# Editing a nanobody against a SnoaL-like protein

A lone tryptophan, set in a helix, stands out in a site made of helices, strands and loops. The site belongs to our target, a SnoaL-like domain-containing protein from Bacteria candidate phyla, and the sequence shown may be just one domain of it. The binder is a 125-residue nanobody (VHH).

Target sequence: MINKDVRPDVVESKLQSLLQRVLAAWERGDGRALAAEFADDGDIVFLEGSCLQGRPQIEAVMQHLFETTLRGTRYLAKVKALRFVTPEVALMQTLGGVVFPEETIIPVERCSVQTFVIVRIRGTWSVASFQNTRMRAGSLGIQHRADESWGLAPRGAFPGRADGTSSGARGRGQAKKDGGQAPR

Starting nanobody: QVQLVESGGGVVQPGRSLRLSCAASGSISSIFLMGWYRQAPGKQRELVASIITGNGATNYADSVKGRFTISRDNSKNTMYLQMNSLKPEDTAVYYCYAKRLSRKDLPFLNMKKYWGQGTQVTVSS

Predicted starting complex, target first:
């Protein structure tokens, strides 16, 4: 008999619970609770390549940000895709981003894709790495509403194709900005 | 936006001490972390120490724990690295750095990093 803890539907439920704990820790501004979901050597990699390395640094920095810049914010993340690289390594992609205290939705220009590398170590699933990837306006066109779900639904029921893809139709509108005045 | 100016480097004998300073100016209110990296000839730049500006939490590379102390003057925008019991392997260019996140950068959690020009520390007989 296969251990129920390694069955795909059981593991998916555990990973969804992990995500919900991460989001709840953010909403409470609890850097310790947030960092507890990461592996000891886990990391957070921000868009410009800045990195928080290891659970102690994640806790300290995120707690400070929750008391300052991130105060009162929520983080919205809806699962877009979840797949297993091995039975002990999962990749979870979510769509969402930061919601300011005065907002009820995420403006489309601030939506981003999150990638979680989640590993099972001694029976416990922990985030080994979290990265955020910017979406350019119109690049996918699928997230005009923060509540749209990309779920873990069966393959034929996946809702990820929104008809309101005002963005995806641009094909290749990434004409660079003209103002390359400051070096990069 | 943020300028970092190091000082305090020099040549010293093994076992002696130096104190490095890093003065920050510009858009400094949203700096949440400051620290020191070093780069020895032929080696990659490595973290030495860092400090969280809000709560003062520190982090040190194993190679300097117990010998180096990072601190920050709360009323000034200056960070210090006290380097005691210096060894020849501490010889390097030391760079101040700072990480900053303002609410304008929040939509994507877009941390900005800033580097000083570096100050040379040489430990030799």
């Amino acid at each position: 008999m296969i251990n129920k803890d390694v069955r795909p539907d059981v593991v998916e439920s555990k990973l969804q619970s992990l995500l919900q704990r991460v989001l709840a820790a953010w909403e409470r501004g609890d850097g310790r609770a947030l960092a507890a979901e990461f592996a000891d050597d886990g990391d957070i990699v921000f868009l410009e390549g800045s990195c928080l390395q290891g659970r102690p640094q994640i806790e300290a920095v995120m707690q400070h940000l929750f008391e300052t810049t991130l105060r009162g914010t929520r983080y919205l993340a809806k699962v877009k895709a979840l797949r297993f690289v091995t039975p002990e390594v999962a990749l979870m992609q979510t769509l969402g981003g930061v919601v300011f205290p005065e907002e009820t939705i995420i403006p489309v220009e601030r939506c981003s894709v999150q990638t979680f590398v989640i590993v099972r170590i001694r029976g416990t699933w922990s985030v080994a790495s979290f990265q955020n990837t910017r979406m350019r306006a119109g690049s996918l066109g699928i997230q005009h509403r923060a509540d749209e779900s990309w779920g873990l639904a069966p393959r034929g029921a996946f809702p990820g194709r929104a008809d309101g893809t005002s963005s995806g139709a641009r094909g290749r509108g990434q004409a660079k900005k003209d103002g390359g005045q400051a070096p990069r | 936006q943020v300028q970092l100016v190091e000082s305090g480097g020099g040549v010293v004998q093994p076992g002696r001490s130096l104190r490095l300073s890093c003065a920050a100016s510009g858009s400094i209110s949203s700096i949440f972390l400051m620290g020191w990296y070093r780069q020895a000839p032929g080696k990659q730049r490595e973290l030495v120490a860092s400090i969280i500006t809000g709560n003062g939490a520190t982090n040190y590379a194993d190679s300097v724990k117990g010998r180096f102390t990072i601190s920050r003057d709360n009323s000034k925008n200056t960070m210090y690295l006290q380097m005691n019991s210096l060894k020849p392997e501490d010889t390097a260019v030391y760079y101040c750095y700072a990480k900053r996140l303002s609410r304008k950068d929040l939509p994507f959690l877009n941390m900005k990093k800033y580097w000083g020009q570096g100050t040379q520390v040489t430990v030799s007989s």

Nothing here was tested at the bench: every structure and every effect on binding is a model's prediction. Residues are numbered sequentially along each chain, without an antibody numbering scheme, and CDR1, CDR2 and CDR3 are the nanobody's binding loops. Each candidate applies script-chosen edits to the incumbent, the best design so far, and is compared with it. The first incumbent is the starting nanobody, which the model cannot place on the target with confidence.

## Candidate 1

Q: What does S102F+R103N do in the binder's CDR3?

A: It gives a poorer predicted binder, so the start remains the incumbent. A small hydroxyl side chain becomes an aromatic ring, and its neighbor loses a positive charge. Neither design has a reliable pose, so contacts cannot explain the decline.

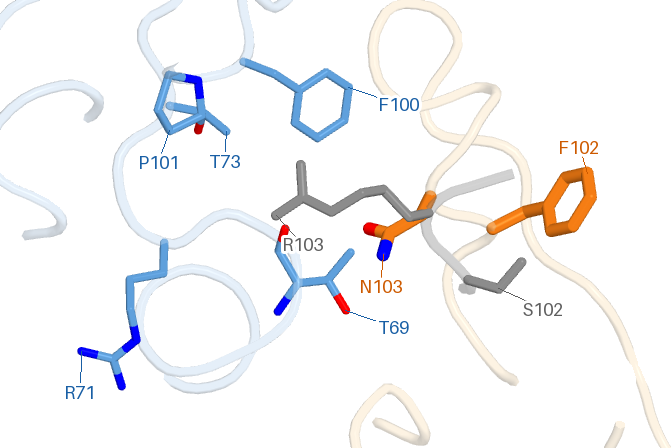
S102F+R103N near target T69, R71 and F100, with old side chains in gray, new ones in orange and target residues in blue. Here and below, any dashes link polar atoms that lie close in one sampled model; the discussion ignores those that don't recur across predictions.

## Candidate 2

Q: How does K99F, also in CDR3, compare?

A: Predicted binding is about the same, and the edit is not kept. Trading a flexible, charged lysine for a hydrophobic ring is a big chemical change, but the binder's placement stays uncertain, so we learn little about this position.

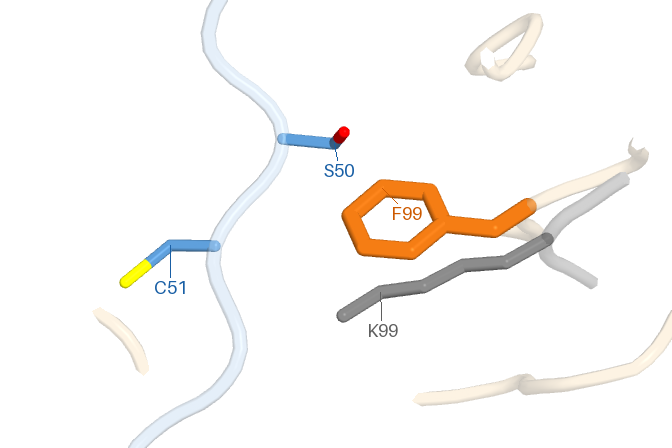
K99F with target S50 and C51.

## Candidate 3

Q: What follows from F32S+F108V, in CDR1 and CDR3?

A: The pair is expected to hurt, and the start stands. Both edits remove an aromatic ring, which may cost useful packing surface. With no dependable pose on either side, that is only a guess.

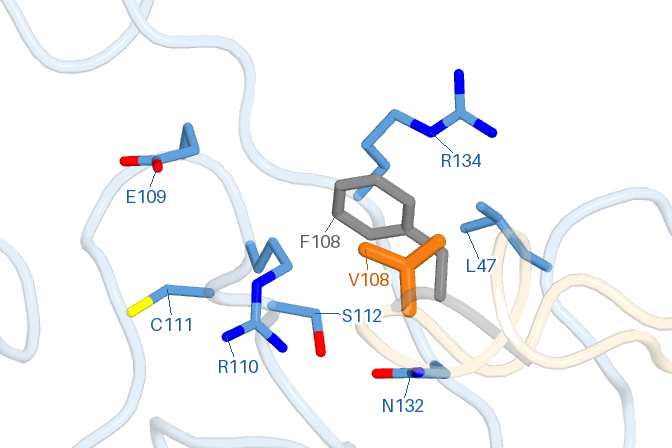
F108V with target residues including R110, S112 and R134.

## Candidate 4

Q: What happens with L106I in CDR3?

A: This is a far better predicted binder, and it becomes the incumbent. A confident pose appears, in which the binder's I106 rests against target T69, L70, V98 and F100. That largely nonpolar patch suits a hydrocarbon side chain.

Leucine and isoleucine have the same atoms, but isoleucine branches closer to the backbone. Its shape may fit the patch better or steady the loop, though the earlier design offers no trustworthy contacts for comparison.

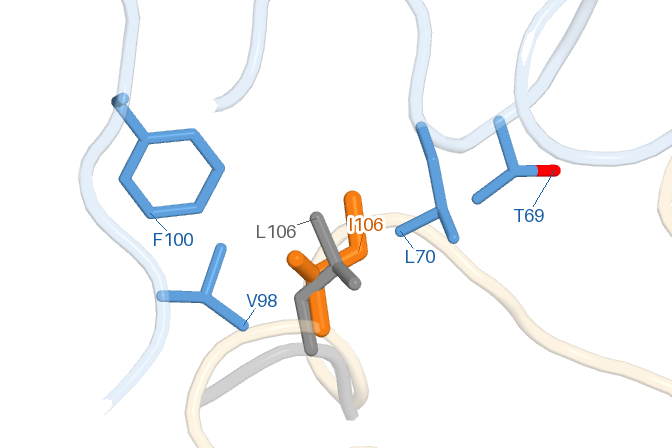
L106I with target T69, L70, V98 and F100.

## Candidate 5

Q: Where does L109F leave the design?

A: It is a poorer predicted binder, and the edit is dropped. The binder's L109, in CDR3, lies against target W26, F46 and V98. Phenylalanine keeps these hydrophobic partners and adds L70.

Other contacts rearrange. Binder I31 gains a backbone hydrogen bond to target H64, N55 reaches target A60, and I52 moves from target H64 to Q57. Binder K99 loses its hydrogen bond to the backbone of target C51, and L101 stops packing against target T69. The larger ring may be accommodated only at a cost to the surrounding fit.

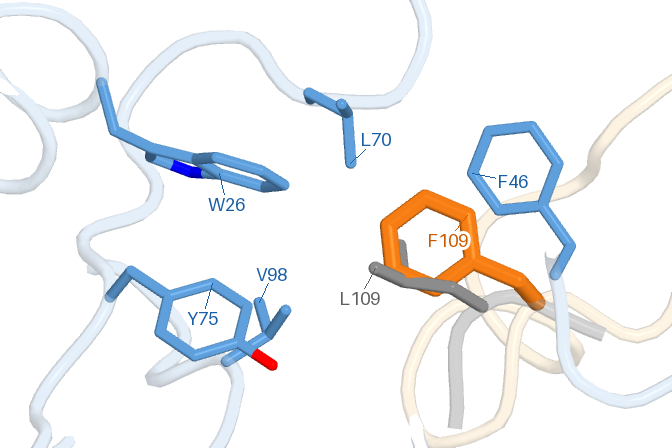
L109F with target W26, F46, L70, Y75 and V98.

## Candidate 6

Q: What is the effect of A57E+R100G, in CDR2 and CDR3?

A: Together they are expected to help, and the new incumbent carries both along with L106I. The binder's A57 had no consistent partner, whereas E57 packs against the target's Q57 and hydrogen-bonds to it. A glutamate is long enough to reach, and its carboxylate is a good acceptor for a glutamine amide. Binder position 100 makes no lasting target contact as either arginine or glycine.

The pose also moves. Binder S29 and I31 gain backbone hydrogen bonds to target H64, and N55 meets target A60. Binder I52 leaves target H64, L101 leaves target L65, and K99 loses its bond to target C51. The glutamate's new bond is a plausible cause of the gain, but glycine could also help by freeing CDR3, and the edits are not tested apart.

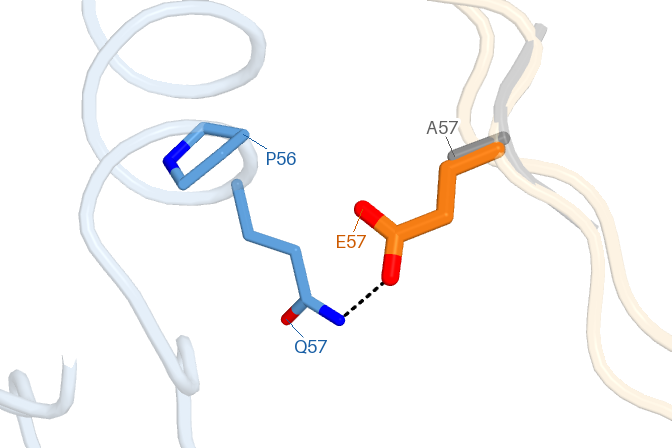
A57E with target P56 and Q57, the old binder laid onto the new pose.

## Candidate 7

Q: How does the design fare with E57R+I106L?

A: Predicted binding is far poorer, so neither edit is kept. Binder R57 only grazes target P56, giving up the glutamate's hold on target Q57. Binder L106 keeps target T69, L70 and F100 but misses V98.

As the pose shifts, binder I52 picks up target V61 and L101 picks up target L65, while L109 loses target L70, which it touches in the incumbent. Both edited positions give up contacts, and either could contribute to the drop.

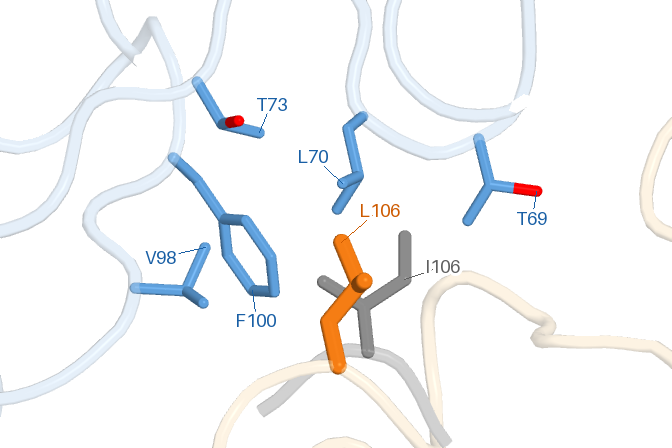
I106L with target T69, L70, T73, V98 and F100.

## Candidate 8

Q: What comes of I106L+M111L in CDR3?

A: The result is a poorer predicted binder, and the incumbent stays. Binder L111 does what methionine did, packing against target F46 and E48 with a backbone hydrogen bond to E48. Binder L106 again misses target V98, and again L109 loses target L70 while L101 gains target L65.

The repeated pattern suggests that isoleucine at 106 helps seat this stretch of the loop, although a cost from M111L cannot be excluded.

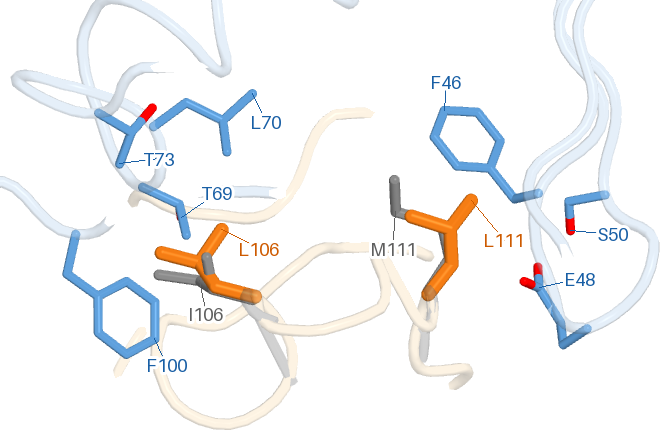
I106L+M111L with target residues including F46, E48, T69, L70 and F100.

## Candidate 9

Q: What does F108W do in CDR3?

A: It is expected to hurt and is set aside. The binder's F108 lies against target R110, S112 and R134, where arginine side chains offer surfaces that suit an aromatic ring. Tryptophan keeps the arginines but loses S112, and neighboring binder L109 loses target L70. The bulkier ring probably sits differently and disturbs the loop.

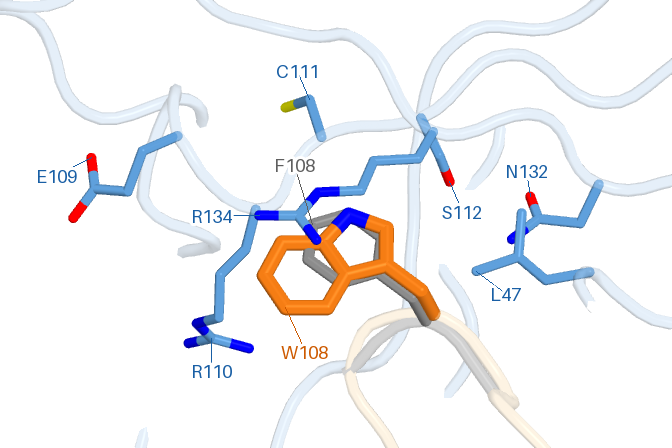
F108W with target residues including R110, S112 and R134.

## Candidate 10

Q: And N110P, further along CDR3?

A: This makes a far poorer predicted binder, and the incumbent is retained. The binder's N110 packs against target L47, but with proline the model no longer finds a reliable pose. Proline restricts the backbone and lacks an amide hydrogen, so it may prevent the loop shape that positions binder L109 and M111 on either side.

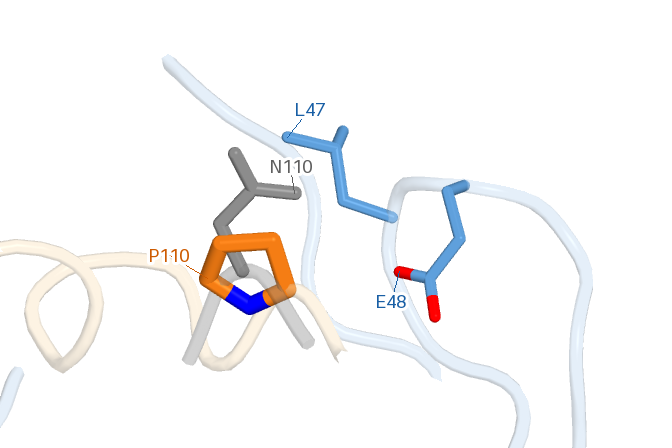
N110P with target L47 and E48.

## Candidate 11

Q: How does S30E+L101Y, in CDR1 and CDR3, turn out?

A: The pair is expected to hurt greatly and is discarded. In the incumbent, binder S30 only brushes target H64, L65, T68 and T69. Binder L101 packs against target T69 and L70 and makes a backbone hydrogen bond to T69.

After the edits, the pose is no longer confident. Both new side chains are larger and one is charged, so crowding near target T69 is plausible, but we cannot tell which edit matters.

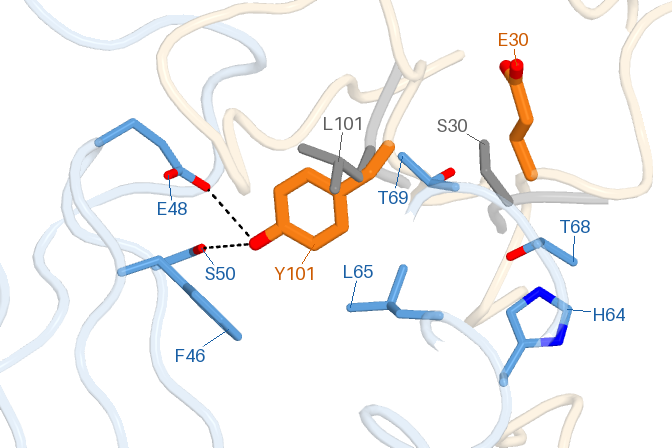
S30E+L101Y with target residues including H64, L65, T68 and T69.

## Candidate 12

Q: What changes with E57S+L101Q?

A: The candidate is a far poorer predicted binder, leaving the incumbent in place. Binder S57 has no stable target contact, presumably being too short to reach target Q57. Binder Q101 merely skims target L65, T69 and L70, without leucine's packing or backbone bond. A polar amide seems ill-suited to this leucine-lined spot, though the edits' effects cannot be separated.

Elsewhere, binder F108 gains a backbone hydrogen bond to target N132, N110 bonds to the backbone of target E48, and M111 reaches target S50. These gains evidently do not make up for the losses, which also include binder F108 on target S112 and L109 on target L70.

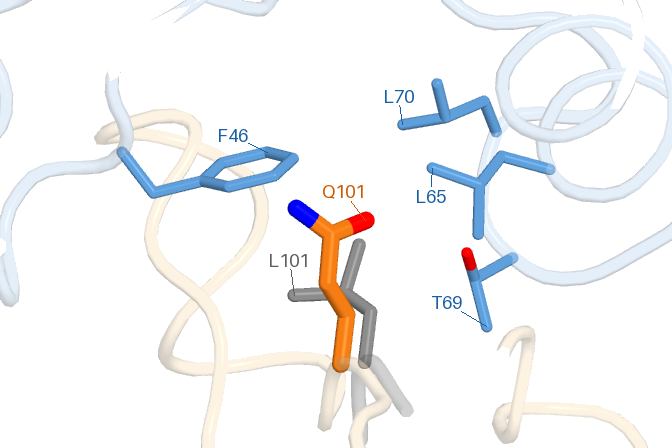
L101Q with target F46, L65, T69 and L70.

## Candidate 13

Q: What is the outcome of G54Q in CDR2?

A: The edit is expected to hurt, so glycine stays. Binder G54 scarcely touches target A60, whereas glutamine packs against both A60 and H64, and binder L101 gains target L65. These added contacts do not explain the decline. One possibility is that CDR2 needs a backbone conformation that glycine adopts most easily.

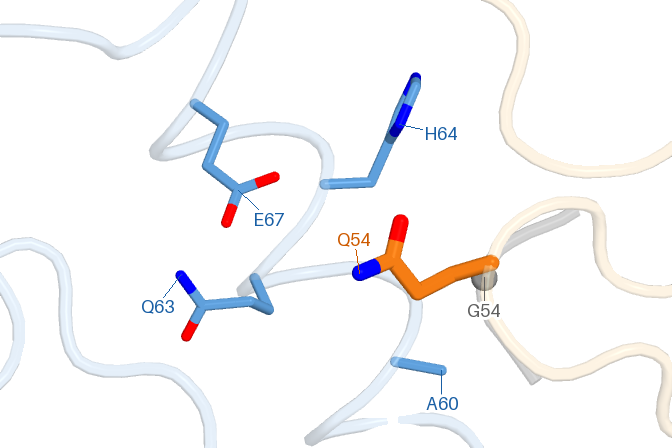
G54Q with target A60, Q63, H64 and E67.

## Candidate 14

Q: How does S29N+S102F, in CDR1 and CDR3, compare with the incumbent?

A: It is a far poorer predicted binder and is not carried forward. Binder S29 makes a backbone hydrogen bond to target H64 and packs against T68, while asparagine retains only a glancing contact with H64. Binder position 102 just brushes target T69 as either serine or phenylalanine, so the ring adds no evident packing.

Binder L101 gains target L65, but L109 loses target L70 and M111 stops packing on target E48. A loosened CDR1 is a plausible cause, although S102F, also present in candidate 1, may contribute.

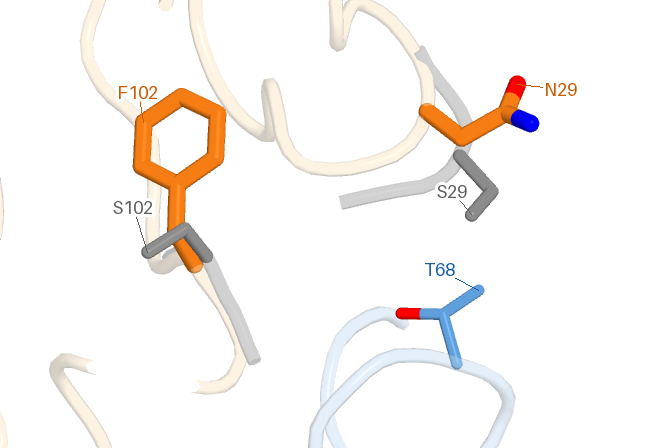
S29N+S102F with target T68.

## Candidate 15

Q: What results from I31S+L109T, in CDR1 and CDR3?

A: A large loss in predicted binding follows, and the incumbent holds. Binder I31 had a backbone hydrogen bond to target H64, and L109 nestled among target W26, F46, L70 and V98. With these edits the model cannot settle on a pose. Threonine is probably too small and polar for that hydrophobic cluster, but serine at 31 could also unsettle CDR1.

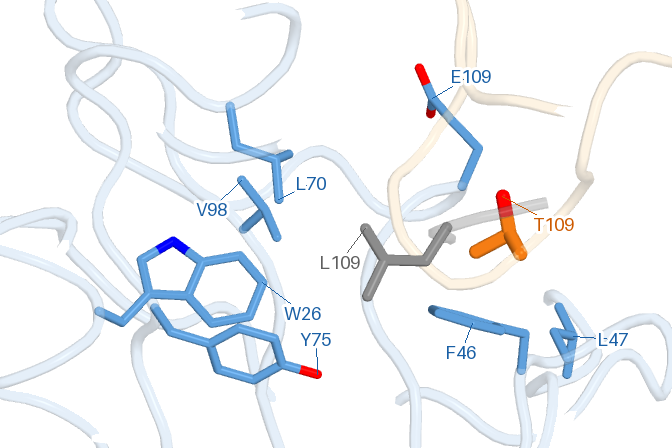
L109T with target residues including W26, F46, L70 and V98.

## Candidate 16

Q: What does T53I+L109F do, in CDR2 and CDR3?

A: It is expected to hurt, and both edits are dropped. Binder I53 packs against target H64, which threonine only grazed. Binder F109 keeps target W26, F46 and V98, exchanges L70 for Y75, and forms a backbone-to-backbone hydrogen bond with target L47.

Binder R103 gains target F100, while L101 trades target L70 for L65. As in candidate 5, phenylalanine at 109 comes with lost packing at binder L101. This suggests that the ring displaces other parts of CDR3, though T53I may play a part here.

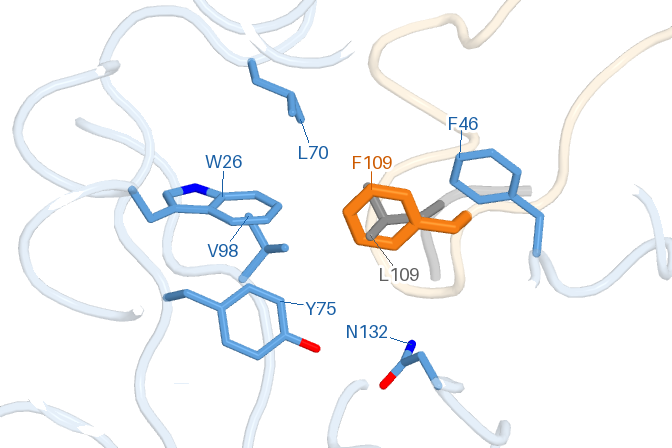
L109F with target W26, F46, L70, Y75, V98 and N132.

## The final design

The best design overall is candidate 6, carrying A57E+R100G+L106I. It is a far better predicted binder than the start, with an interface modelled at moderate confidence.

Final nanobody: QVQLVESGGGVVQPGRSLRLSCAASGSISSIFLMGWYRQAPGKQRELVASIITGNGETNYADSVKGRFTISRDNSKNTMYLQMNSLKPEDTAVYYCYAKGLSRKDIPFLNMKKYWGQGTQVTVSS

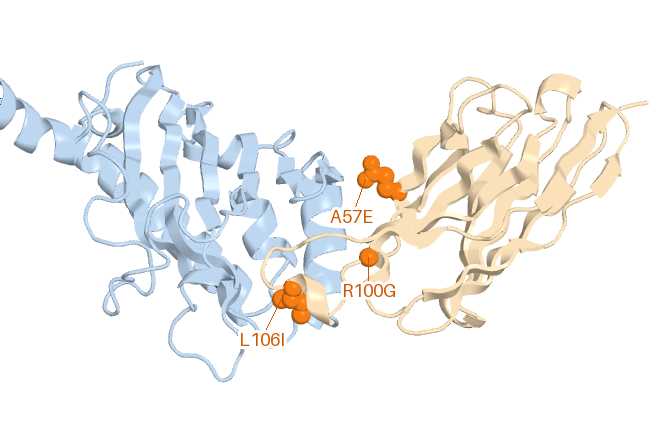
The whole final complex, with the target in pale blue, the binder in pale orange and side chains that differ from the start as orange spheres.

## What this target wants from a binder

The predictions favor a CDR3 that presents well-fitted hydrophobic side chains. The clearest preference is isoleucine at binder 106, against target T69, L70, V98 and F100. Leucine is favored at 109, against target W26, F46, L70 and V98, as is phenylalanine at 108, against target R110, S112 and R134. Binder L101 on target T69 and L70 also appears important, though it was only changed in pairs. Binder P107, N110 and M111 extend the packing to target F100 and R110, L47, and F46 and E48, respectively.

Polar contacts complete the modelled interface. The favored design has glutamate at binder 57 bonding to target Q57, a residue introduced together with glycine at binder 100. Binder K99 bonds to target S50, and backbone hydrogen bonds link binder S29 and I31 to target H64, L101 to target T69, and M111 to target E48. Binder F32, I52 and N55 rest on target V61, Q57 and A60.

The predictions disfavor tryptophan at binder 108, phenylalanine at 109, proline at 110 and glutamine at 54. On the weaker evidence of paired edits, they also discourage polar replacements for L101 or L109, arginine or serine at 57, and larger side chains at 29 or 30. Added contacts alone are a poor guide, since the predictions favor side chains that fit while leaving their neighbors in place.